User: The target is an archaeal FeS cluster biogenesis domain-containing protein.

Target sequence: MITVTSKAVETINAIVKEAKKTDPIRVFFAGYSCSGPSYMMAFDKKKDEDIETKVDGFTLIYEKGLEEELKEAIVDSVDTPEGPGVIVRVKPTGTTACSTCAGCH

Starting nanobody, numbered sequentially: QVQLVESGGGLVQPGGSLRLSCAASRSLSSFNFVGWYRQAPGKERESVASHLPFYGTYYADSVKGRFTISRDNAKNTVYLQMNSLKPEDTAVYYCTTANYALLDRSWGQGTQVTVSS

Backbone model:
């Protein structure tokens, strides 16, 4: 199950309040990094096939096909010039000898 | 909400080059994710190149050494320089951006790139 840190819960609730949106927040594939696939978050509408996770003050959604990749993911808070934001941290999947990533050369 | 408009697509011979542009309706900070995706007929949309503020710049294996993502913050524009184009690169190319603090994602409408002799 995807984990949301206490600080990330606070950050997301602040963003939700500011945006005045009731939409769920989608975790989606954003591209590759040196440590493997990377994910980001954005407000979106739920689809029938989505996995839902209720968190205090908001709902996370993501495609069923991402369940295995995200089950150990951690949503954490980071500082940005626009204020506190959130990132998704994932463990590298696949091989234990992943010294090269698709986007890093 | 950022609006994105792609341009620079077209028909090109194998081995040729194209430069795609993606104009943003407002300033993008260095902490915005920016990326290029493509979708060929009958295939899922795939990441081609991206810049993730906390993780760096990345390219799909199929385009490494041939494509370069860049940005001009003064013009609020993201570029994809595509060199040594192959028929396999034929697709609609989409620009996207997202912001870690706004939880907002924007997509352009896409620009067609066709590589054919």
């Amino acid at each position: 199950m995807i984990t949301v840190t206490s600080k990330a819960v606070e950050t997301i609730n602040a963003i939700v309040k500011e945006a005045k949106k009731t939409d769920p927040i989608r975790v989606f594939f954003a591209g590759y990094s040196c440590s493997g696939p990377s994910y980001m978050m954005a407000f979106d509408k739920k689809k029938d096939e989505d996995i839902e996770t209720k968190v205090d003050g908001f709902t996370l959604i993501y495609e069923k096909g991402l369940e295995e990749e995200l089950k150990e993911a951690i949503v954490d808070s980071v500082d940005t010039p626009e204020g506190p934001g959130v990132i998704v941290r994932v463990k590298p999947t696949g091989t234990t000898a992943c010294s090269t990533c698709a986007g890093c050369h | 909400q950022v609006q994105l408009v792609e341009s620079g697509g077209g028909l090109v011979q194998p081995g040729g080059s194209l430069r795609l542009s993606c104009a943003a309706s407002r300033s993008l900070s260095s902490f915005n994710f920016v990326g290029w995706y493509r979708q060929a007929p009958g295939k899922e949309r795939e990441s081609v190149a991206s810049h993730l503020p906390f993780y760096g710049t990345y390219y799909a294996d199929s385009v490494k050494g041939r494509f370069t993502i860049s940005r001009d913050n003064a013009k609020n524009t993201v570029y994809l320089q595509m060199n040594s184009l192959k028929p396999e690169d034929t697709a609609v190319y989409y620009c996207t951006t997202a912001n870690y603090a706004l939880l907002d994602r924007s997509w352009g409408q896409g620009t067609q790139v066709t590589v054919s002799s």

Model: Every structure and outcome here is computed, so the comparisons reflect predicted interface quality and no measured affinity.

User: What happens with Y100R and L102T in CDR3?

Model: This mutant scores above the starting design and becomes the parent. R100 keeps the tyrosine's backbone hydrogen bond to target V86 and its contact with M40, but leaves I87. Position 102 stays peripheral. The pose shifts: binder S29 loses its hydrogen bond to target E82, while binder D104 gains a salt bridge to target K21. That charge pair may help, though neither mutation can be credited alone.

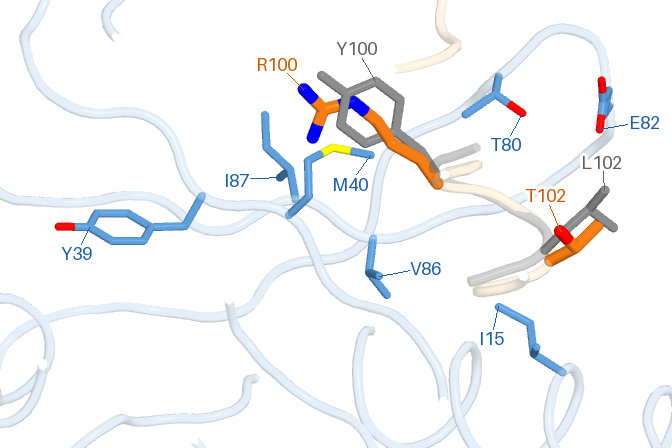
Y100R and L102T near target M40, V86 and I87, with old side chains gray, new ones orange and target residues blue. The close-ups each come from a single predicted structure, whose polar contacts are dashed; a bond that most other predictions lack is treated as absent in the text.

User: What about F33Y in CDR1 with R105L in CDR3?

Model: The pair scores below the parent. Y33 still lies against target A30 and M40, and L105 against A42, but both lose target F28. Leaving that aromatic ring less covered is a plausible cost.

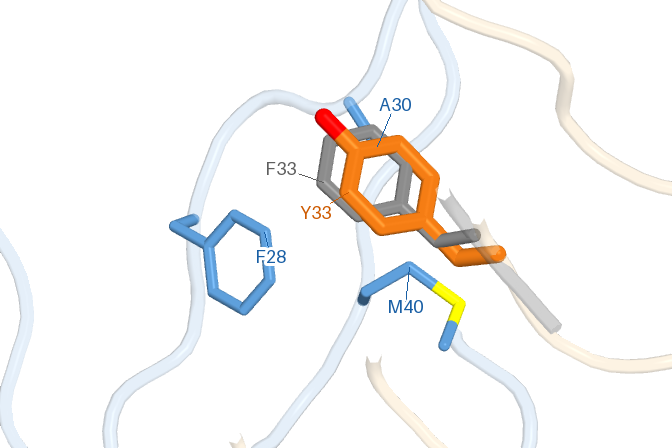
F33Y with target F28, A30 and M40.

User: And L103M alone?

Model: It scores about level with the parent, so leucine stays. This CDR3 residue sits among target I15, I25, M41 and F43 and forms a backbone hydrogen bond with F43. Methionine preserves all of that and also reaches A42 and V86. The pocket seems to accept either flexible hydrophobic side chain.

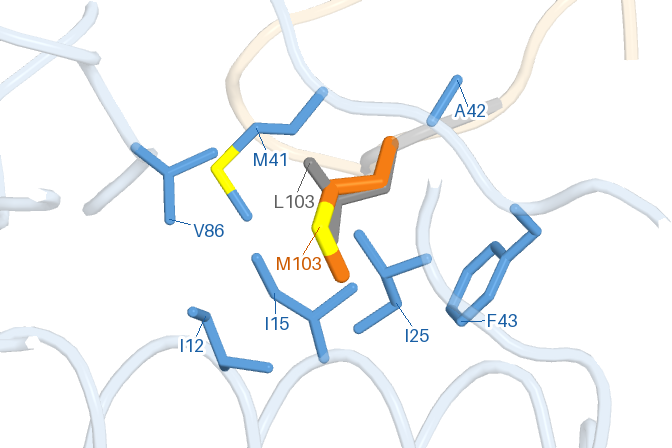
L103M among target I15, I25, M41, A42, F43 and V86.

User: How does Y58L in CDR2 fare?

Model: It falls below the parent. The tyrosine rests on target F29, G31 and Y32, whereas leucine trades F29 for S33. A flat ring probably covers this stretch of strand, including the backbone exposed at its glycine, better than a branched side chain.

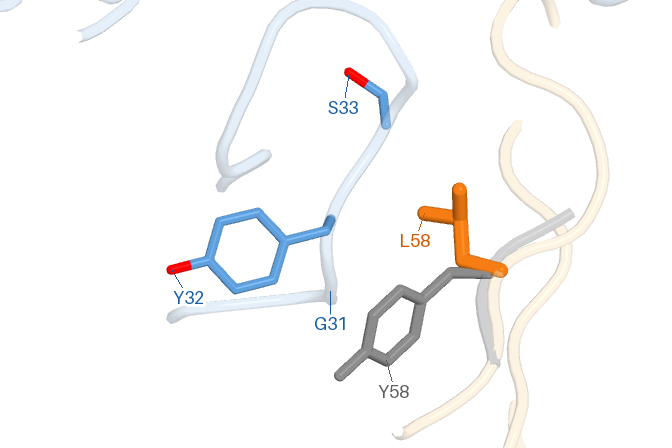
Y58L with target G31, Y32 and S33, the old binder laid onto the new pose.

User: Suppose F31Q, G56F and A101I go in together, one in each CDR?

Model: They score above the parent, and all are carried forward. Q31 and I101 meet target T80, where the old residues touched P81 and E82 respectively. F56 puts a ring against target C34, where glycine offered almost nothing. Binder S29 regains its hydrogen bond to target E82 and binder L52 settles against target G31 and S33, although binder N99 lets go of E82 and binder R100 of M40. The gain cannot be assigned to any one mutation.

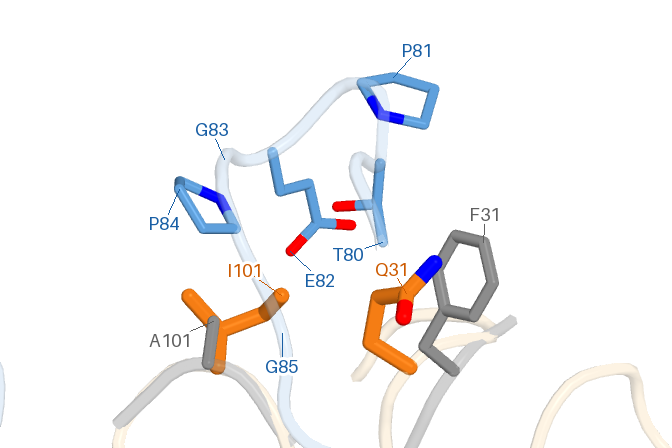
A101I and F31Q beside target T80, P81 and E82.

User: What does F54G in CDR2 do?

Model: The mutant scores above the parent and replaces it. Neither the phenylalanine nor the glycine touches the target consistently, so the effect looks indirect. Binder F56 now lies across target A30, G31 and Y32, while binder L52 withdraws from that strand. Glycine's small size and backbone freedom may let the loop seat F56 better.

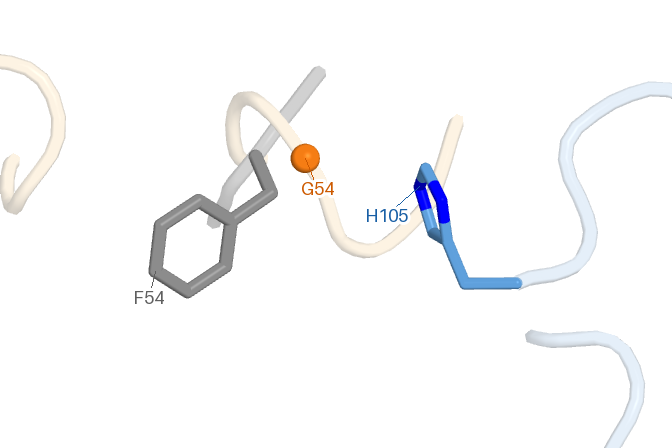
F54G with target H105.

User: How about I101L, L103H and D104S in CDR3?

Model: These score far below the parent. H103 adds a hydrogen bond to the backbone of target M41 but loses side-chain packing with I25, F43 and V86. S104 cannot keep the salt bridge to target K21, and L101 moves from target T80 to E82. Binder R100 also loses its backbone bond to V86, and binder R45 comes near the like-charged target K47. A polar ring in a hydrophobic pocket is one likely problem among several.

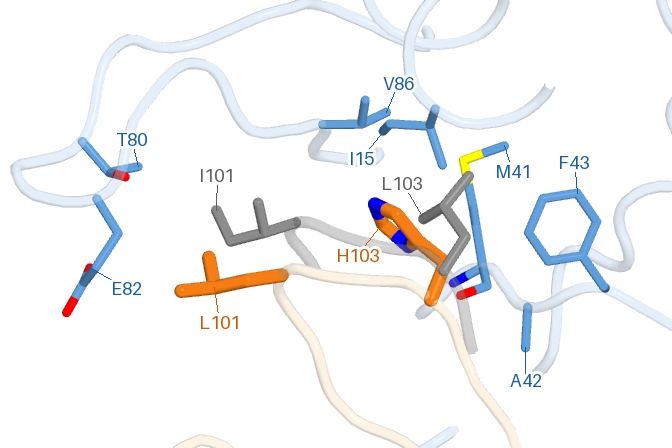
L103H and I101L with target I15, M41, F43, T80 and E82.

User: And S29F, F56W and D104F?

Model: The combination scores below the parent. W56 keeps the phenylalanine's contacts and adds target M40. F29, however, gives up the serine's hydrogen bond to target E82, and F104 replaces the salt bridge with packing against target A19, K21 and F43. The extra aromatic surface apparently does not repay the lost polar interactions.

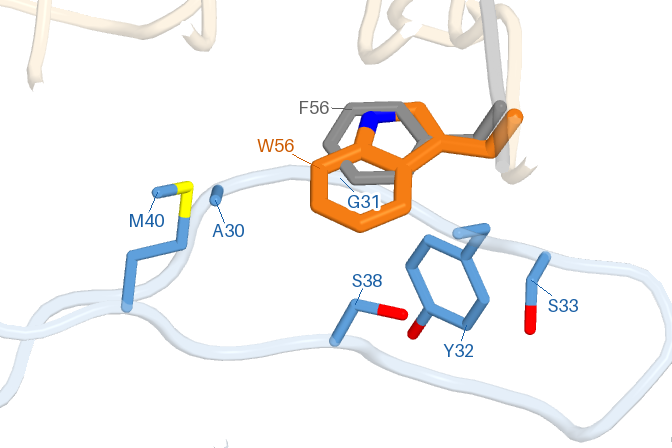
F56W against target A30, G31, Y32, S33, S38 and M40.

User: What comes of Y55T, I101N and L103G?

Model: The mutant scores far below the parent, and the prediction finds no reliable placement for it, so its contacts are unknown. In the parent, Y55 only grazes the target, I101 rests on target T80 and L103 fills the hydrophobic pocket. Removing the leucine side chain is the likeliest cause, though it is not isolated here.

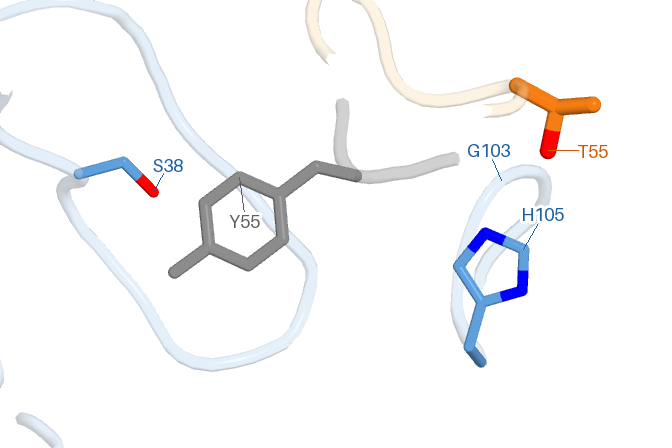
Y55T with target S38, G103 and H105, the mutant laid onto the parent's pose.

User: What if the mutations are S30I, A98D and L103F?

Model: Together they score far below the parent. I30, like the serine, only brushes target E82. F103 keeps the leucine's contacts and extends to target I12 and A42, while D98 presses against target F28 and M40, which alanine hardly reached. Binder F33 loses F28. A carboxylate on that nonpolar patch may be costly, and the ring at 103 may crowd its pocket.

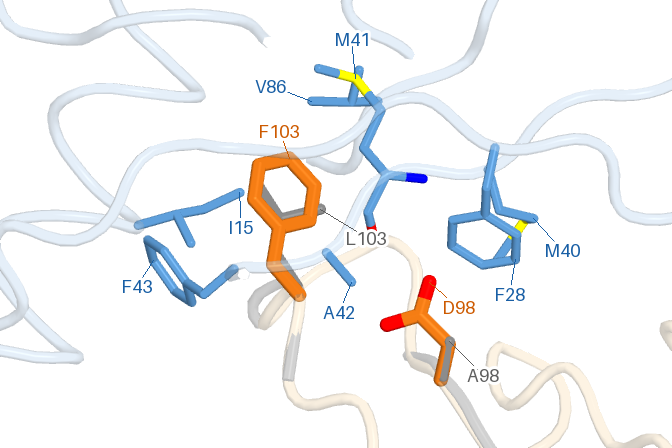
L103F and A98D with target I15, F28, M40, M41 and F43.

User: What about L52P in CDR2?

Model: It scores below the parent. Neither residue makes much contact itself, but binder F56 slips off target A30, G31 and Y32 toward C34. New contacts from binder P53 to target M40 and binder A98 to target F28 do not appear to compensate. Proline's constrained backbone probably reshapes the loop that positions F56.

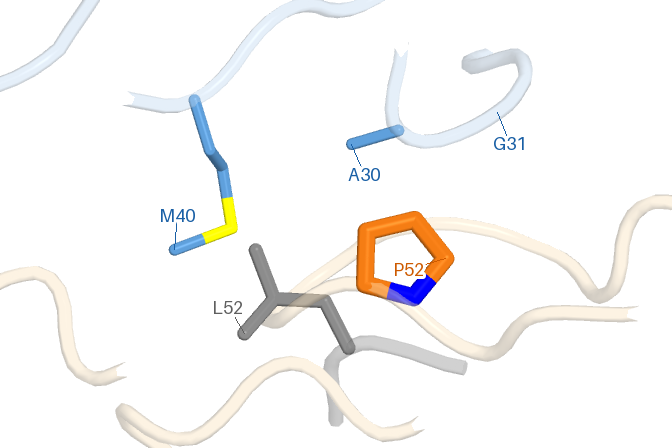
L52P near target A30, G31 and M40.

User: How do S29T, F33Q and R105S compare?

Model: They land below the parent. T29 preserves the hydrogen bond to target E82. Q33 retains only target M40, losing F28 and A30, and S105 is too short to cover F28 and A42 as arginine does. As with F33Y and R105L, target F28 loses both partners, which suggests that covering it matters.

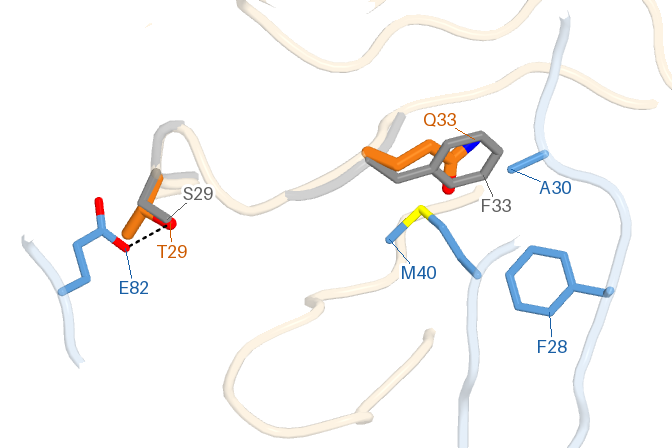
F33Q and S29T with target F28, A30, M40 and E82.

User: And S30D, S50Y and Y55H?

Model: This mutant scores far below the parent. Positions 30 and 55 stay at the margins. In CDR2, S50 hydrogen-bonds to the backbone of target A30, whereas Y50 lies on G31 and bonds to the backbone of Y32. Binder F56 loses target A30 and G31, and binder F33 loses target F28, so the bulky tyrosine may be displacing its neighbors.

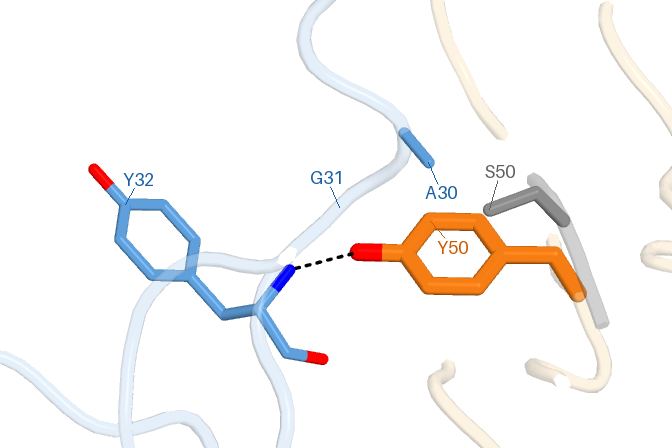
S50Y with target A30, G31 and Y32.

User: What happens with S50T, F56A and T102I?

Model: The result scores far below the parent. T50 keeps the hydrogen bond to target A30, and I102 is as peripheral as the threonine. A56, though, abandons the ring's packing across target A30 to S33 and S38. That is the clearest loss, although threonine's extra methyl at 50 could also contribute.

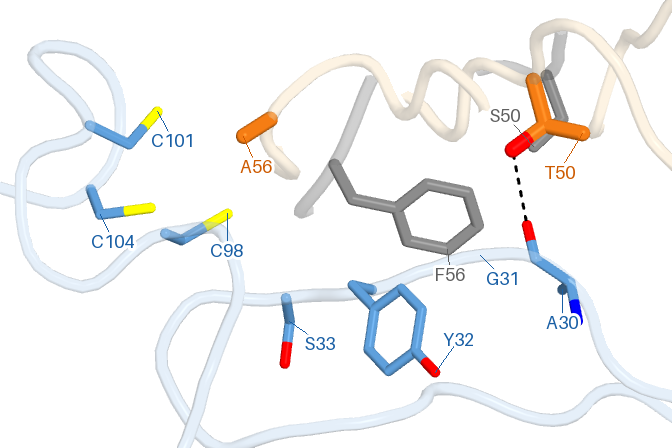
F56A and S50T with target A30, G31, Y32 and S33.

User: What about R100Y, I101V and L103A?

Model: They score far below the parent. Y100 keeps target M40 and the backbone bond to V86, and V101 still touches T80. A103 holds its backbone bond and contact with target F43 but no longer reaches I15, I25, M41 or V86. Binder S29 also loses target E82. Backbone pairing seems insufficient when the pocket is left mostly empty.

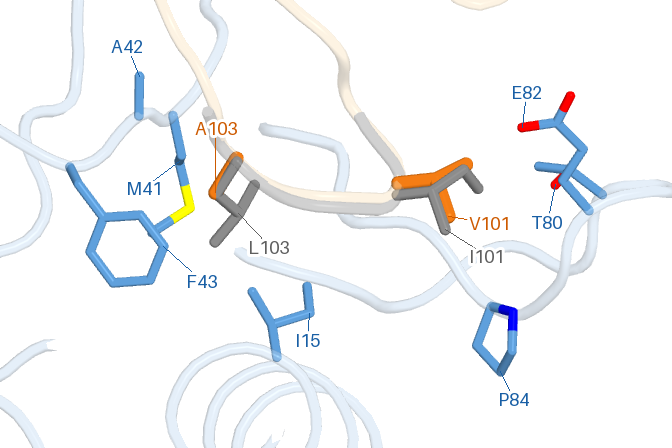
L103A and I101V with target I15, M41, F43 and T80.

User: And S50F by itself?

Model: It scores far below the parent. The ring packs against target F29 and A30 but has no hydroxyl to bond with the A30 backbone. Since this is the only mutation, position 50 is responsible, probably through the lost bond, the added bulk or both.

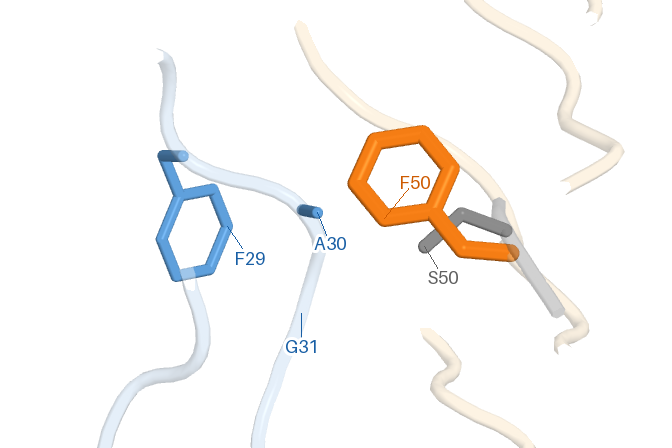
S50F with target F29, A30 and G31.

User: Which design is best overall, and what does this target want?

Model: The best carries F31Q, F54G, G56F, Y100R, A101I and L102T. It scores far above the start, with a confidently predicted interface.

Final sequence: QVQLVESGGGLVQPGGSLRLSCAASRSLSSQNFVGWYRQAPGKERESVASHLPGYFTYYADSVKGRFTISRDNAKNTVYLQMNSLKPEDTAVYYCTTANRITLDRSWGQGTQVTVSS

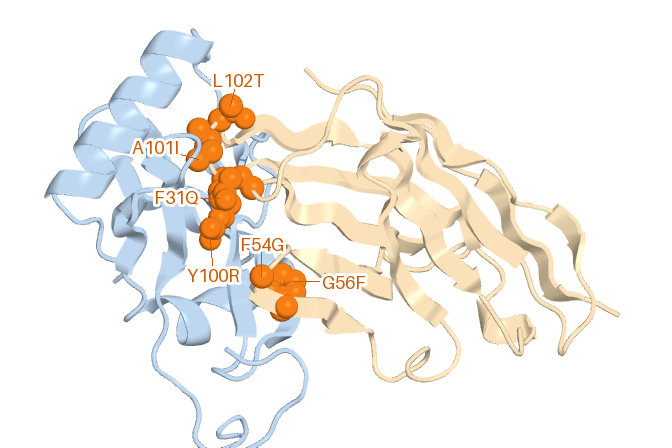
The final complex, with the target pale blue, the binder pale orange and side chains that differ from the start as orange spheres.

The predictions favor leucine or methionine at binder position 103, filling the pocket of target I15, I25, M41, F43 and V86. Backbone hydrogen bonds from binder 103 to target F43 and binder 100 to target V86 hold CDR3 alongside it.

In CDR2, they favor aromatic rings at 56 and 58 over the target strand around G31 and Y32, a small serine at 50 bonding to target A30, and glycine at 54. Binder F33 and R105 cover target F28. At the edges, binder D104 pairs with target K21, binder S29 bonds to target E82, and binder Q31 and I101 rest on target T80.

The predictions argue against bulk at 50, proline at 52 and replacing the ring at 58 with leucine. Less certainly, because the mutations come in groups, they disfavor small, polar or aromatic residues at 103, alanine at 56, a charge at 98, uncovering target F28 and giving up the salt bridge.